The target is a phage tail assembly chaperone from Ensifer.

Target sequence: MFKLSKSFTFPWPVKVLEPDQNNPGKLLEHEFAAQFLLIDREEAAANDRKRLEIVMRSREETDPAKLRTIMDELAEHDRASIKRVLCGWDERLCDESGKPIPFDEVNLREVMKHARVEAALARAYSEAISEDKARLGN

Starting minibinder sequence: GYFLVEILQYLELYIQALEKILATGDKEAKKKLDEIKDKFYKVVEDFAKNPNNLKETERKKEILIARLEEIIAN

Predicted structure:
């Protein structure tokens, strides 16, 4: 018997890249698992369309100050999009002392201040929905 | 799609390059910057039309980011 769920969440590896202090030109990879929500296709398409509209406004802009305003708008859109789909993370996401960081609103804000972590989360979700789409949509 | 192209990284580097060019008046660097911009938005548009080419899209982005970093370093 197949049951149609109202919501679907799934784990996915998130790989954070940082420069290796001991090997110039090389990257270290740190991994944790995020729990993501699969949003429906209509919502995903609307988010993609909104993002593209912001990005295309930057194409013709020649003033650095106005470009930074557009960049801020895009950053807020991306943060909101990650908050929409991020439901949790496992114990491998740790603070400087090696203690697991609990998943909550305050810690999410602090974690998202790290550009490499935000980029890794965005990359992970994009990978997850692309592979799922390719396998399921065929 | 939505998260695949790290456009914020591009924009930050593009703005740094543009500010440097405006400060120095380097016309050759401006020409290179304009070329990088045109190619970057082509990558964004192509991915929006056909989001199945994740690895190729990321490779193209990485090449353009490296070119931006060269302009900033010079």
């Amino acid at each position: 018997m197949f049951k149609l769920s109202k919501s679907f969440t799934f784990p996915w590896p998130v790989k954070v890249l940082e420069p290796d202090q001991n090997n110039p030109g090389k990257l270290l990879e740190h991994e944790f698992a995020a729990q993501f929500l699969l949003i429906d296709r209509e919502e995903a398409a609307a988010n993609d369309r909104k993002r593209l509209e912001i990005v295309m406004r930057s194409r013709e802009e020649t003033d650095p100050a106005k470009l930074r305003t557009i960049m801020d708008e895009l950053a807020e859109h991306d943060r909101a999009s990650i908050k929409r789909v991020l439901c949790g993370w496992d114990e491998r996401l740790c603070d400087e002392s090696g203690k697991p960081i609990p998943f909550d609103e305050v810690n999410l804000r602090e974690v998202m201040k790290h550009a490499r972590v935000e980029a890794a989360l965005a990359r992970a979700y994009s990978e997850a929905i692309s592979e799922d789409k390719a396998r399921l949509g065929n | 799609g939505y998260f695949l192209v790290e456009i914020l990284q591009y924009l930050e580097l593009y703005i740094q390059a543009l500010e440097k060019i405006l400060a120095t008046g380097d016309k050759e660097a401006k020409k290179k910057l304009d070329e990088i911009k045109d190619k970057f938005y082509k990558v964004v548009e192509d991915f929006a039309k056909n989001p199945n080419n994740l690895k190729e899209t990321e490779r193209k982005k990485e090449i353009l980011i490296a070119r931006l970093e060269e302009i900033i370093a010079n």

All structures and outcomes described here are computed predictions, and none has been measured in the lab.

## Variant 1: Position 3

Q: What does F3->I do in the binder's N-terminal loop?

A: The prediction stays level, so the starting design remains the incumbent. F3 has no consistent partner, and isoleucine only grazes the target's A122 and S126.

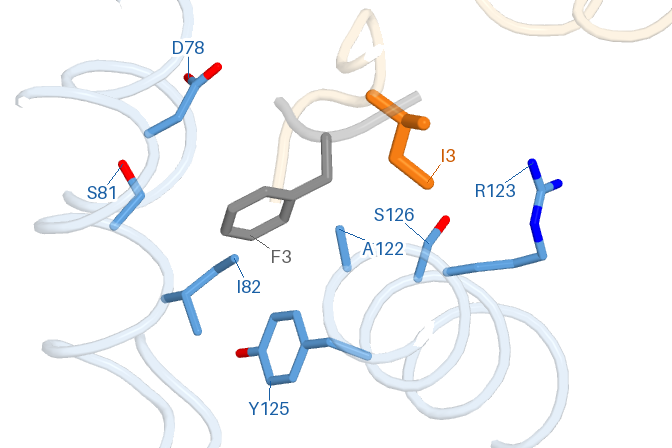
F3->I near target A122, Y125 and S126, with the old side chain in gray, the new one in orange and target residues in blue. Throughout, dashed lines are the polar contacts of just the one model drawn; the text goes by what most predictions agree on, which may be fewer bonds.

## Variant 2: Position 44

Q: How does V44->M, in the binder's second helix, fare?

A: It brings neither a predicted gain nor a loss. Valine brushes the target's L52, V55 and M56, while methionine, despite its longer reach, finds no lasting contact.

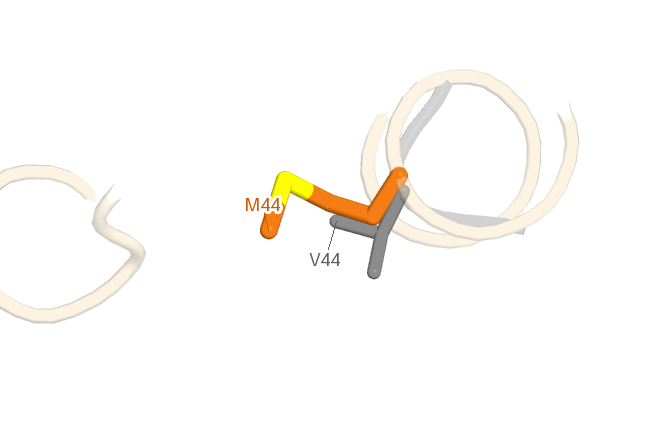
V44->M, with the old binder overlaid on the new pose and no target residue near enough to draw.

## Variant 3: Positions 4 and 19

Q: What about L4->F + E19->M, in the loop and first helix?

A: The pair ties with the incumbent. Binder residue 19 still rests on target P64 but gives up its salt bridge to R68. The previously unengaged position 4 makes a backbone hydrogen bond to target R51, binder Y2 reaches target S81 and Y125, and binder L11 meets target S58. These additions may offset the missing charge pair.

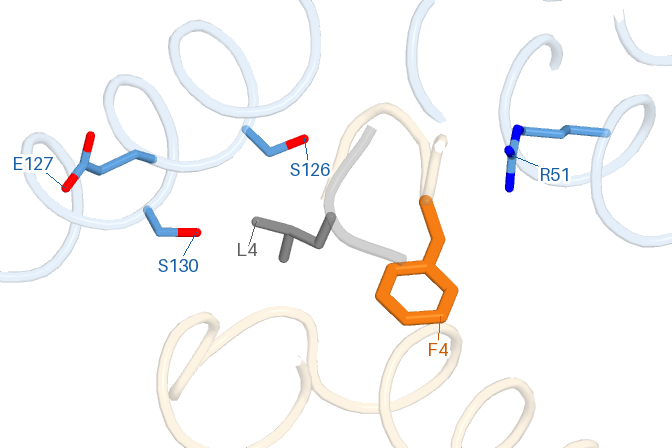
L4->F with target R51, S126, E127 and S130.

## Variant 4: Positions 5 and 12

Q: What follows from V5->Y + E12->P, both in the first helix?

A: The predicted outcome is much the same. Faint contacts become firmer, with tyrosine against target A119 and R123 and proline against M71. Binder Y2 also picks up target I39, S81 and V85, but binder K37 loses its hydrogen bond to the backbone of target R59. Proline tends to disrupt helices, which might cancel any benefit.

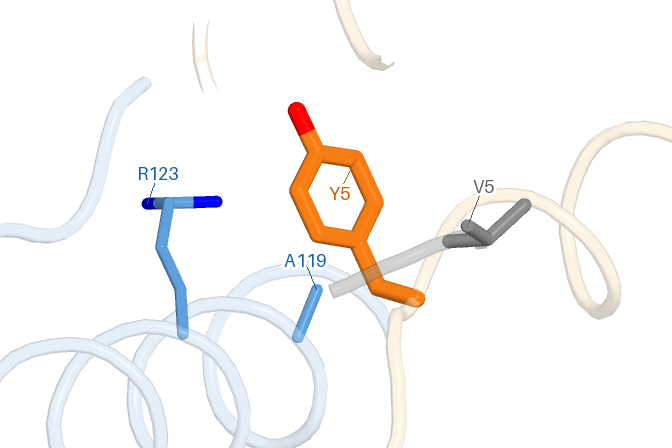
V5->Y beside target A119 and R123, with the old binder overlaid on the new pose.

## Variant 5: Position 7

Q: How does I7->D, in the first helix, compare with the incumbent?

A: It is a large predicted loss. Isoleucine lies against the target's R51, V55 and L74, whereas the aspartate variant cannot be placed reliably. Swapping a greasy side chain for a charge may remove packing that this design depends on, though no trustworthy new contacts are available to confirm it.

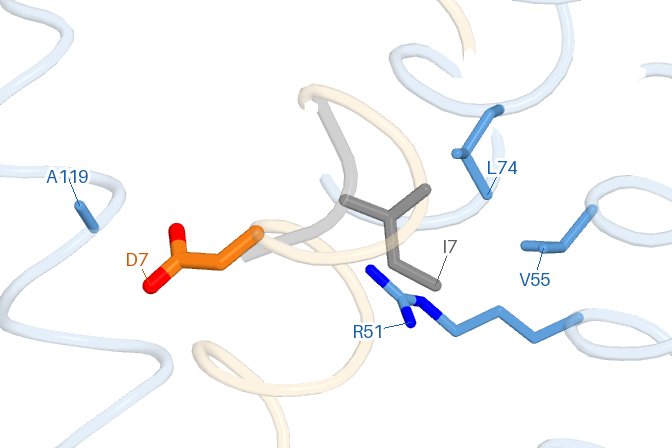
I7->D near target R51, V55 and L74, with the variant overlaid on the earlier design's pose.

## Variant 6: Position 3

Q: Does F3->L make a difference in the loop?

A: No appreciable difference is predicted. Like the phenylalanine it replaces, leucine has no settled contact with the target.

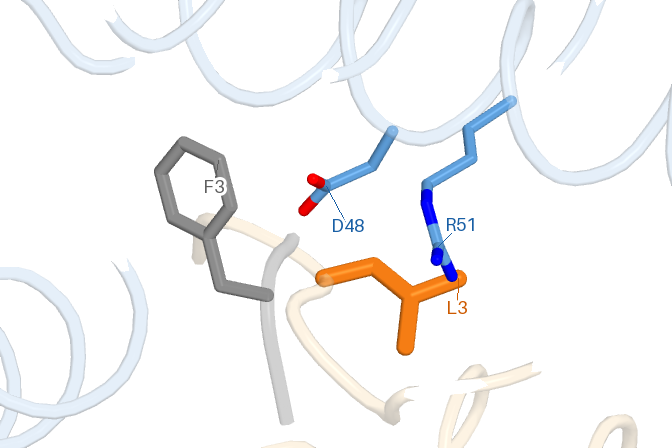
F3->L near target D48 and R51, with the old binder overlaid on the new pose.

## Variant 7: Positions 18 and 41

Q: What comes of L18->F + Y41->T, in the first and second helices?

A: A large predicted loss follows. Phenylalanine keeps leucine's contact with target P64 and adds T62 and L67, while binder F3 meets target R51. Threonine still touches target M56 and R59, but lacks tyrosine's packing against V55 and its hydrogen bonds to S58 and the R59 backbone. Removing that broad ring is a plausible cause, although the two changes cannot be separated.

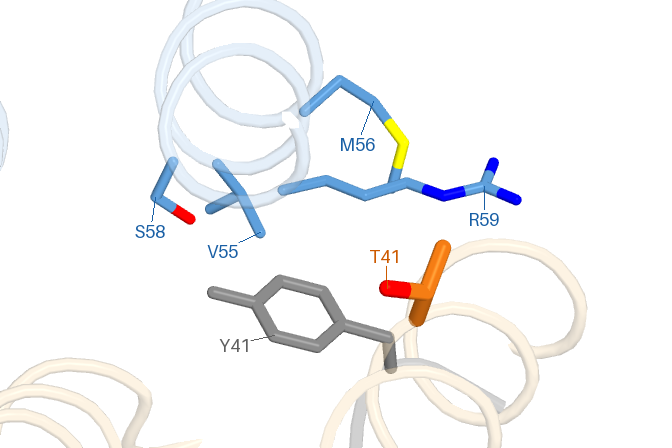
Y41->T with target V55, M56, S58 and R59.

## Variant 8: Position 11

Q: What happens when L11->Q puts an amide in the first helix?

A: The prediction holds steady. Glutamine is long enough to preserve leucine's contact with target M71, and it adds a hydrogen bond to S58. Binder Y41 meanwhile trades its bond to target S58 for one to the V55 backbone, so the serine simply switches partners.

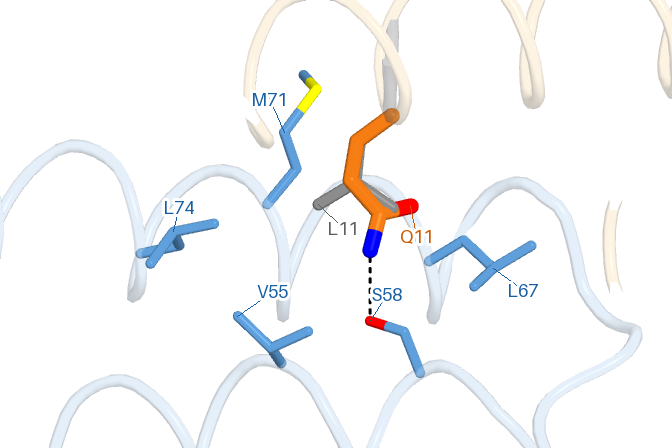
L11->Q among target V55, S58 and M71.

## Variant 9: Position 2

Q: How does the larger ring of Y2->W do in the loop?

A: It draws level with the incumbent. Tyrosine only skims target S126, whereas tryptophan leans on S81 and Y125, yet the added contact yields no predicted gain.

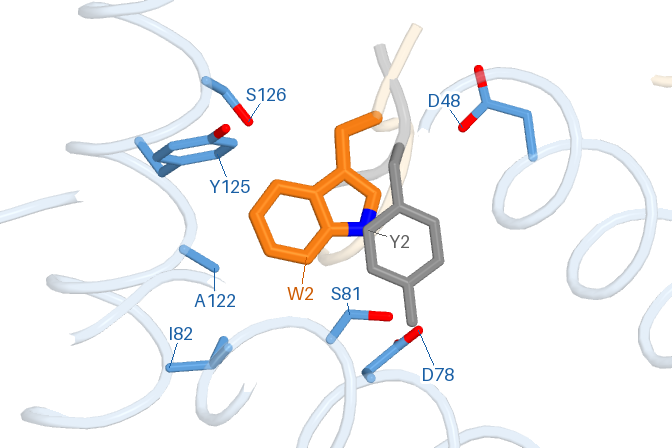
Y2->W near target S81, Y125 and S126.

## Variant 10: Lysine at position 4

Q: What is the effect of L4->K?

A: Little shifts in the prediction. Leucine has no regular partner, and lysine brings a positive charge close to the target's positive R51. A flexible loop may soften that repulsion.

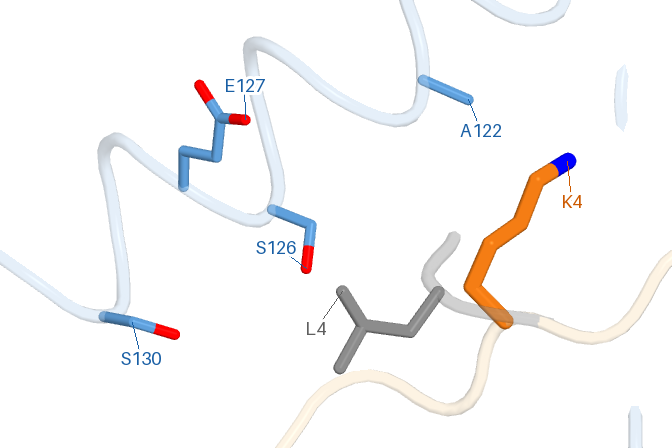
L4->K with target A122, S126, E127 and S130.

## Variant 11: Arginine at position 4

Q: And L4->R?

A: This is another tie, leaving the starting design as the incumbent. Unlike leucine, arginine lies against target R51 and D78 and forms a salt bridge with the latter. Attraction to the acid and repulsion from the other arginine may roughly balance.

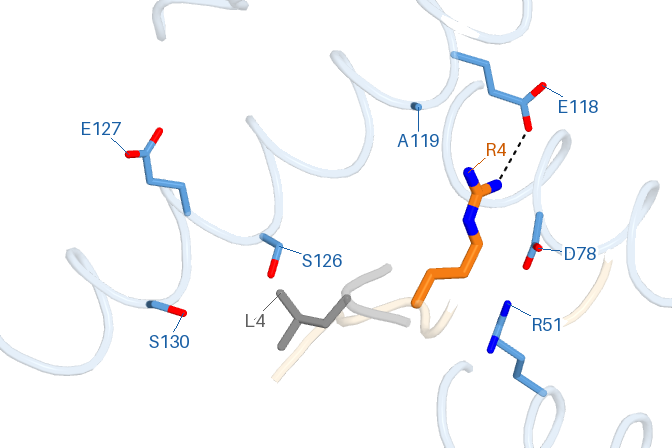
L4->R with nearby target residues including R51 and D78.

## Variant 12: Positions 1 and 41

Q: What comes of G1->M + Y41->F, at the N-terminus and in the second helix?

A: The pair gives a predicted gain and becomes the incumbent. Where glycine had no stable contact, methionine settles against target S81 and I82 and makes a backbone hydrogen bond to D48. Phenylalanine sheds tyrosine's hydrogen bonds but keeps the ring against target V55, M56 and R59.

Alongside the threonine variant, this suggests that the ring matters more than the hydroxyl at binder position 41. Neither change is tried alone, so the credit belongs to the pair.

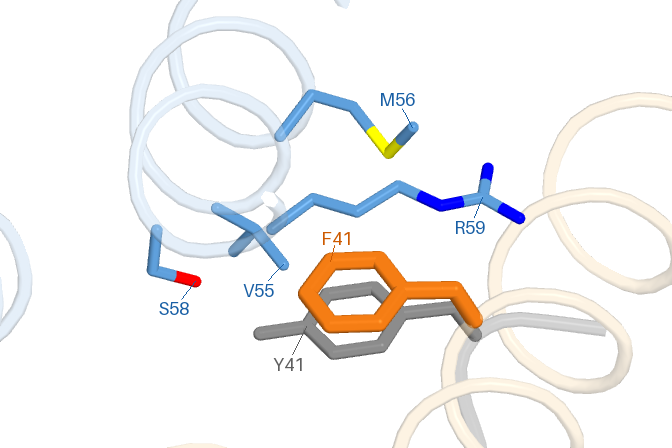
Y41->F with target V55, M56, S58 and R59.

## Variant 13: Positions 1 and 19

Q: How does M1->L + E19->F fare?

A: The predicted loss is large. In the incumbent, M1 engages target D48, S81 and I82, while E19 touches target P64 and pairs with R68. The variant has no dependable placement, so its contacts cannot reveal which change is responsible.

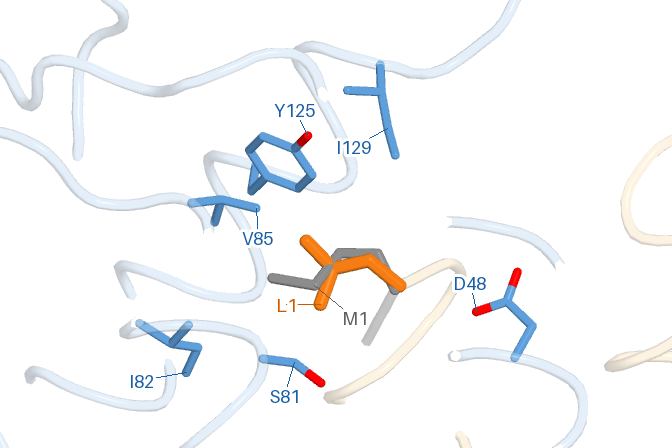
M1->L near target D48, S81 and I82.

## Variant 14: Position 48

Q: What does A48->W do in the binder's second helix?

A: Neither gain nor loss is predicted. Alanine hardly reaches target L52, while tryptophan covers D48, R49 and L52. Binder M1 loses its backbone hydrogen bond to target D48, and the extra coverage brings no net advantage.

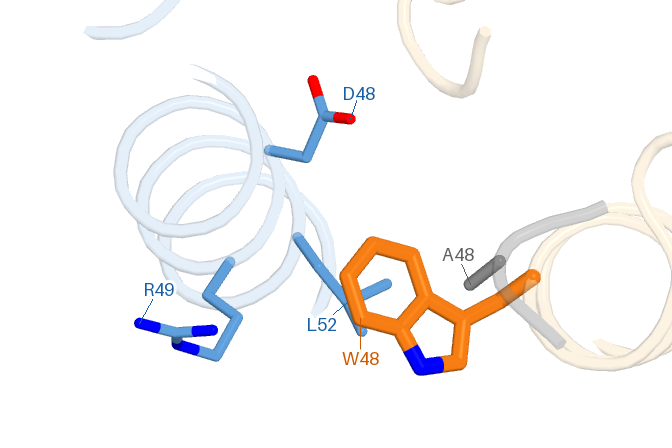
Binder A48->W beside target D48, R49 and L52.

## Variant 15: Positions 1 and 44

Q: How does M1->Q + V44->I compare?

A: It comes out about even. Glutamine rests against target D48, without methionine's backbone hydrogen bond or its packing on S81 and I82. Isoleucine, like valine, only brushes target L52 and V55. Methionine's particular contacts therefore seem dispensable in this setting.

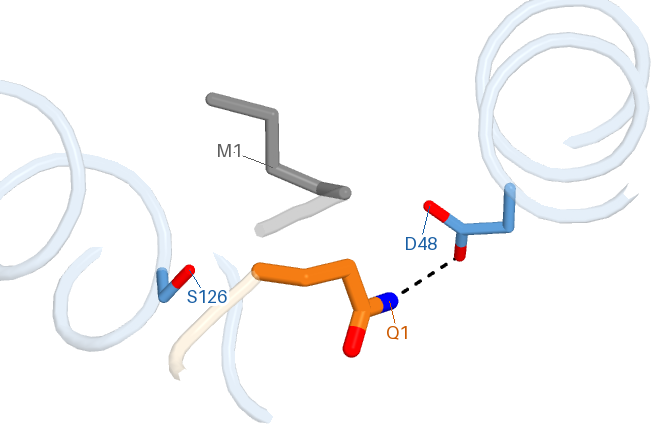
M1->Q near target D48 and S126, with the old binder overlaid on the new pose.

## Variant 16: Position 15

Q: What follows from I15->V in the first helix?

A: The prediction is essentially unchanged. Valine is one carbon smaller but reaches the same target residues, L67, R68 and M71, which probably explains the tolerance. The backbone bond from binder M1 to target D48 again disappears without evident cost.

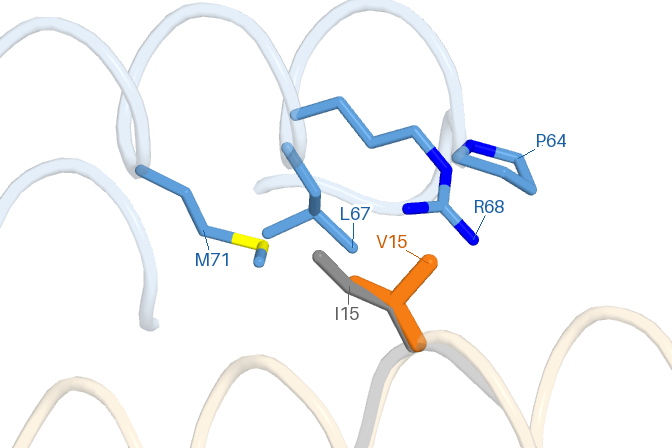
I15->V with target P64, L67, R68 and M71.

## Variant 17: Positions 11 and 19

Q: What about L11->S + E19->D, which shortens two side chains in the first helix?

A: Together they produce a large predicted loss. Serine still touches target M71 and aspartate still touches P64, but the salt bridge to R68 is gone. Binder I15 also loses target M71, while binder F3, L4 and K37 gain contacts with target S81, R123 and R59, respectively.

The E19->M variant lost the same bridge and stayed level, so the bridge alone is an incomplete explanation. Thinner hydrophobic packing around target M71 may contribute.

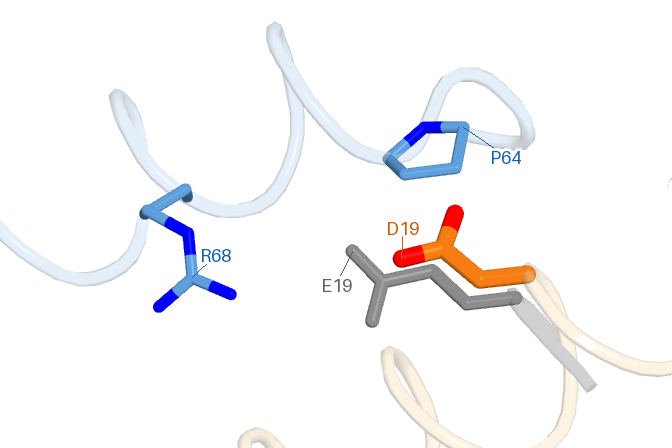
E19->D beside target P64 and R68.

## Variant 18: Position 7

Q: How does I7->D compare with the current incumbent?

A: It delivers a large predicted gain and takes over as the incumbent. Aspartate keeps isoleucine's contact with target V55, lets go of L74 and forms a salt bridge with R51. Binder M1 loses its backbone bond to target D48 but gains packing against I39, A44 and N47.

The same change was a large predicted loss in the starting design, and the two backgrounds differ only by G1->M + Y41->F. That pair may hold the binder where aspartate can meet the target's arginine, making up for the lost hydrophobic contact. A change's value can depend on residues elsewhere in the chain.

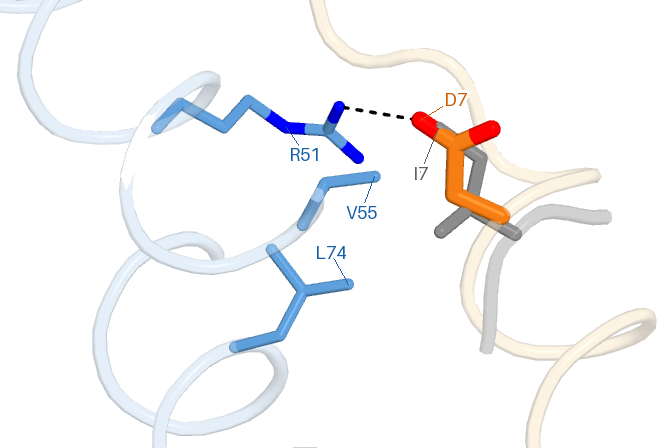
I7->D with target R51, V55 and L74.

## Variant 19: Position 9

Q: What does Q9->L do in the first helix?

A: The prediction barely moves, and the incumbent stays. Glutamine makes only glancing contact with target R123, and leucine has no consistent partner.

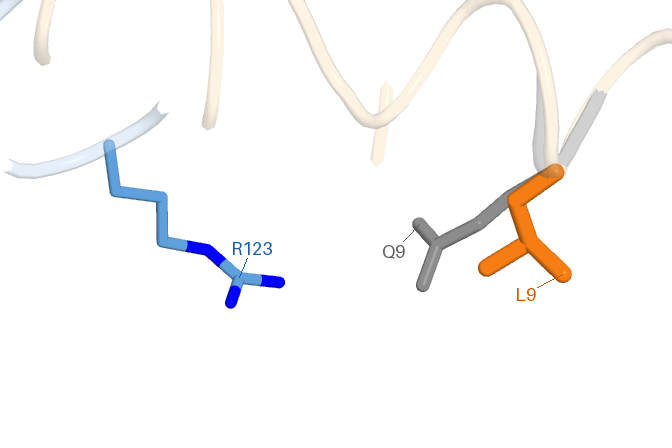
Q9->L near target R123.

## What this target wants from a binder

The best design is variant 18, which carries G1->M + I7->D + Y41->F. It shows a large predicted gain over the start, and its interface is modelled with confidence.

Final sequence: MYFLVEDLQYLELYIQALEKILATGDKEAKKKLDEIKDKFFKVVEDFAKNPNNLKETERKKEILIARLEEIIAN

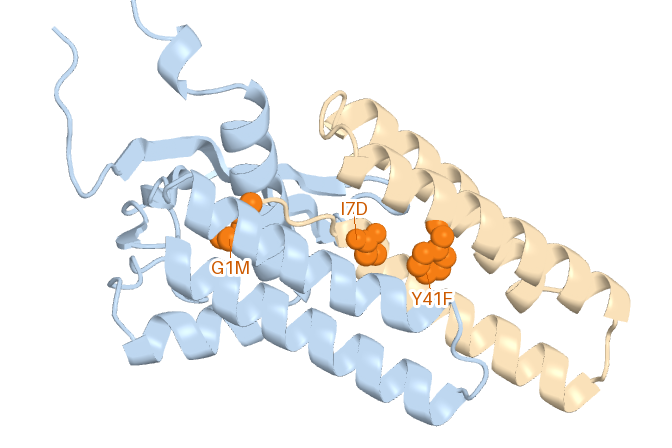
The final complex, with the target in pale blue, the binder in pale orange and side chains that differ from the start as orange spheres.

The predictions favor a largely hydrophobic face on the binder's first helix. Its L8, L11, Y14, I15, L18 and L22 cover the target's P64, L67, R68, M71, L74 and A75. Glutamine at binder position 11 and valine at 15 are tolerated, and both retain their packing. On the second helix, they favor an aromatic ring at 41 against target V55, M56 and R59, with no apparent need for a hydroxyl.

Acidic side chains meet the target's arginines: binder D7 pairs with target R51, E19 with R68, and E45 with R59. Aspartate at 7 gives the clearest predicted gain from a single change, but only in the design that already has M1 and F41.

The binder's N-terminal loop also carries part of the final interface. Its M1 nestles among target I39, A44, N47, S81, V85 and Y125. Binder Y2 lies against target S126, I129 and S130, and binder F3 against a patch including target I82, A122 and Y125. Bulky side chains appear to suit this region, though none is shown to be essential.

The predictions argue against L18->F + Y41->T, M1->L + E19->F and L11->S + E19->D, each judged only as a pair, and against aspartate at 7 without its supporting changes. They also give little reason to add bulk just for more contact, since tryptophan at binder position 2 or 48 touches more of the target without a predicted gain.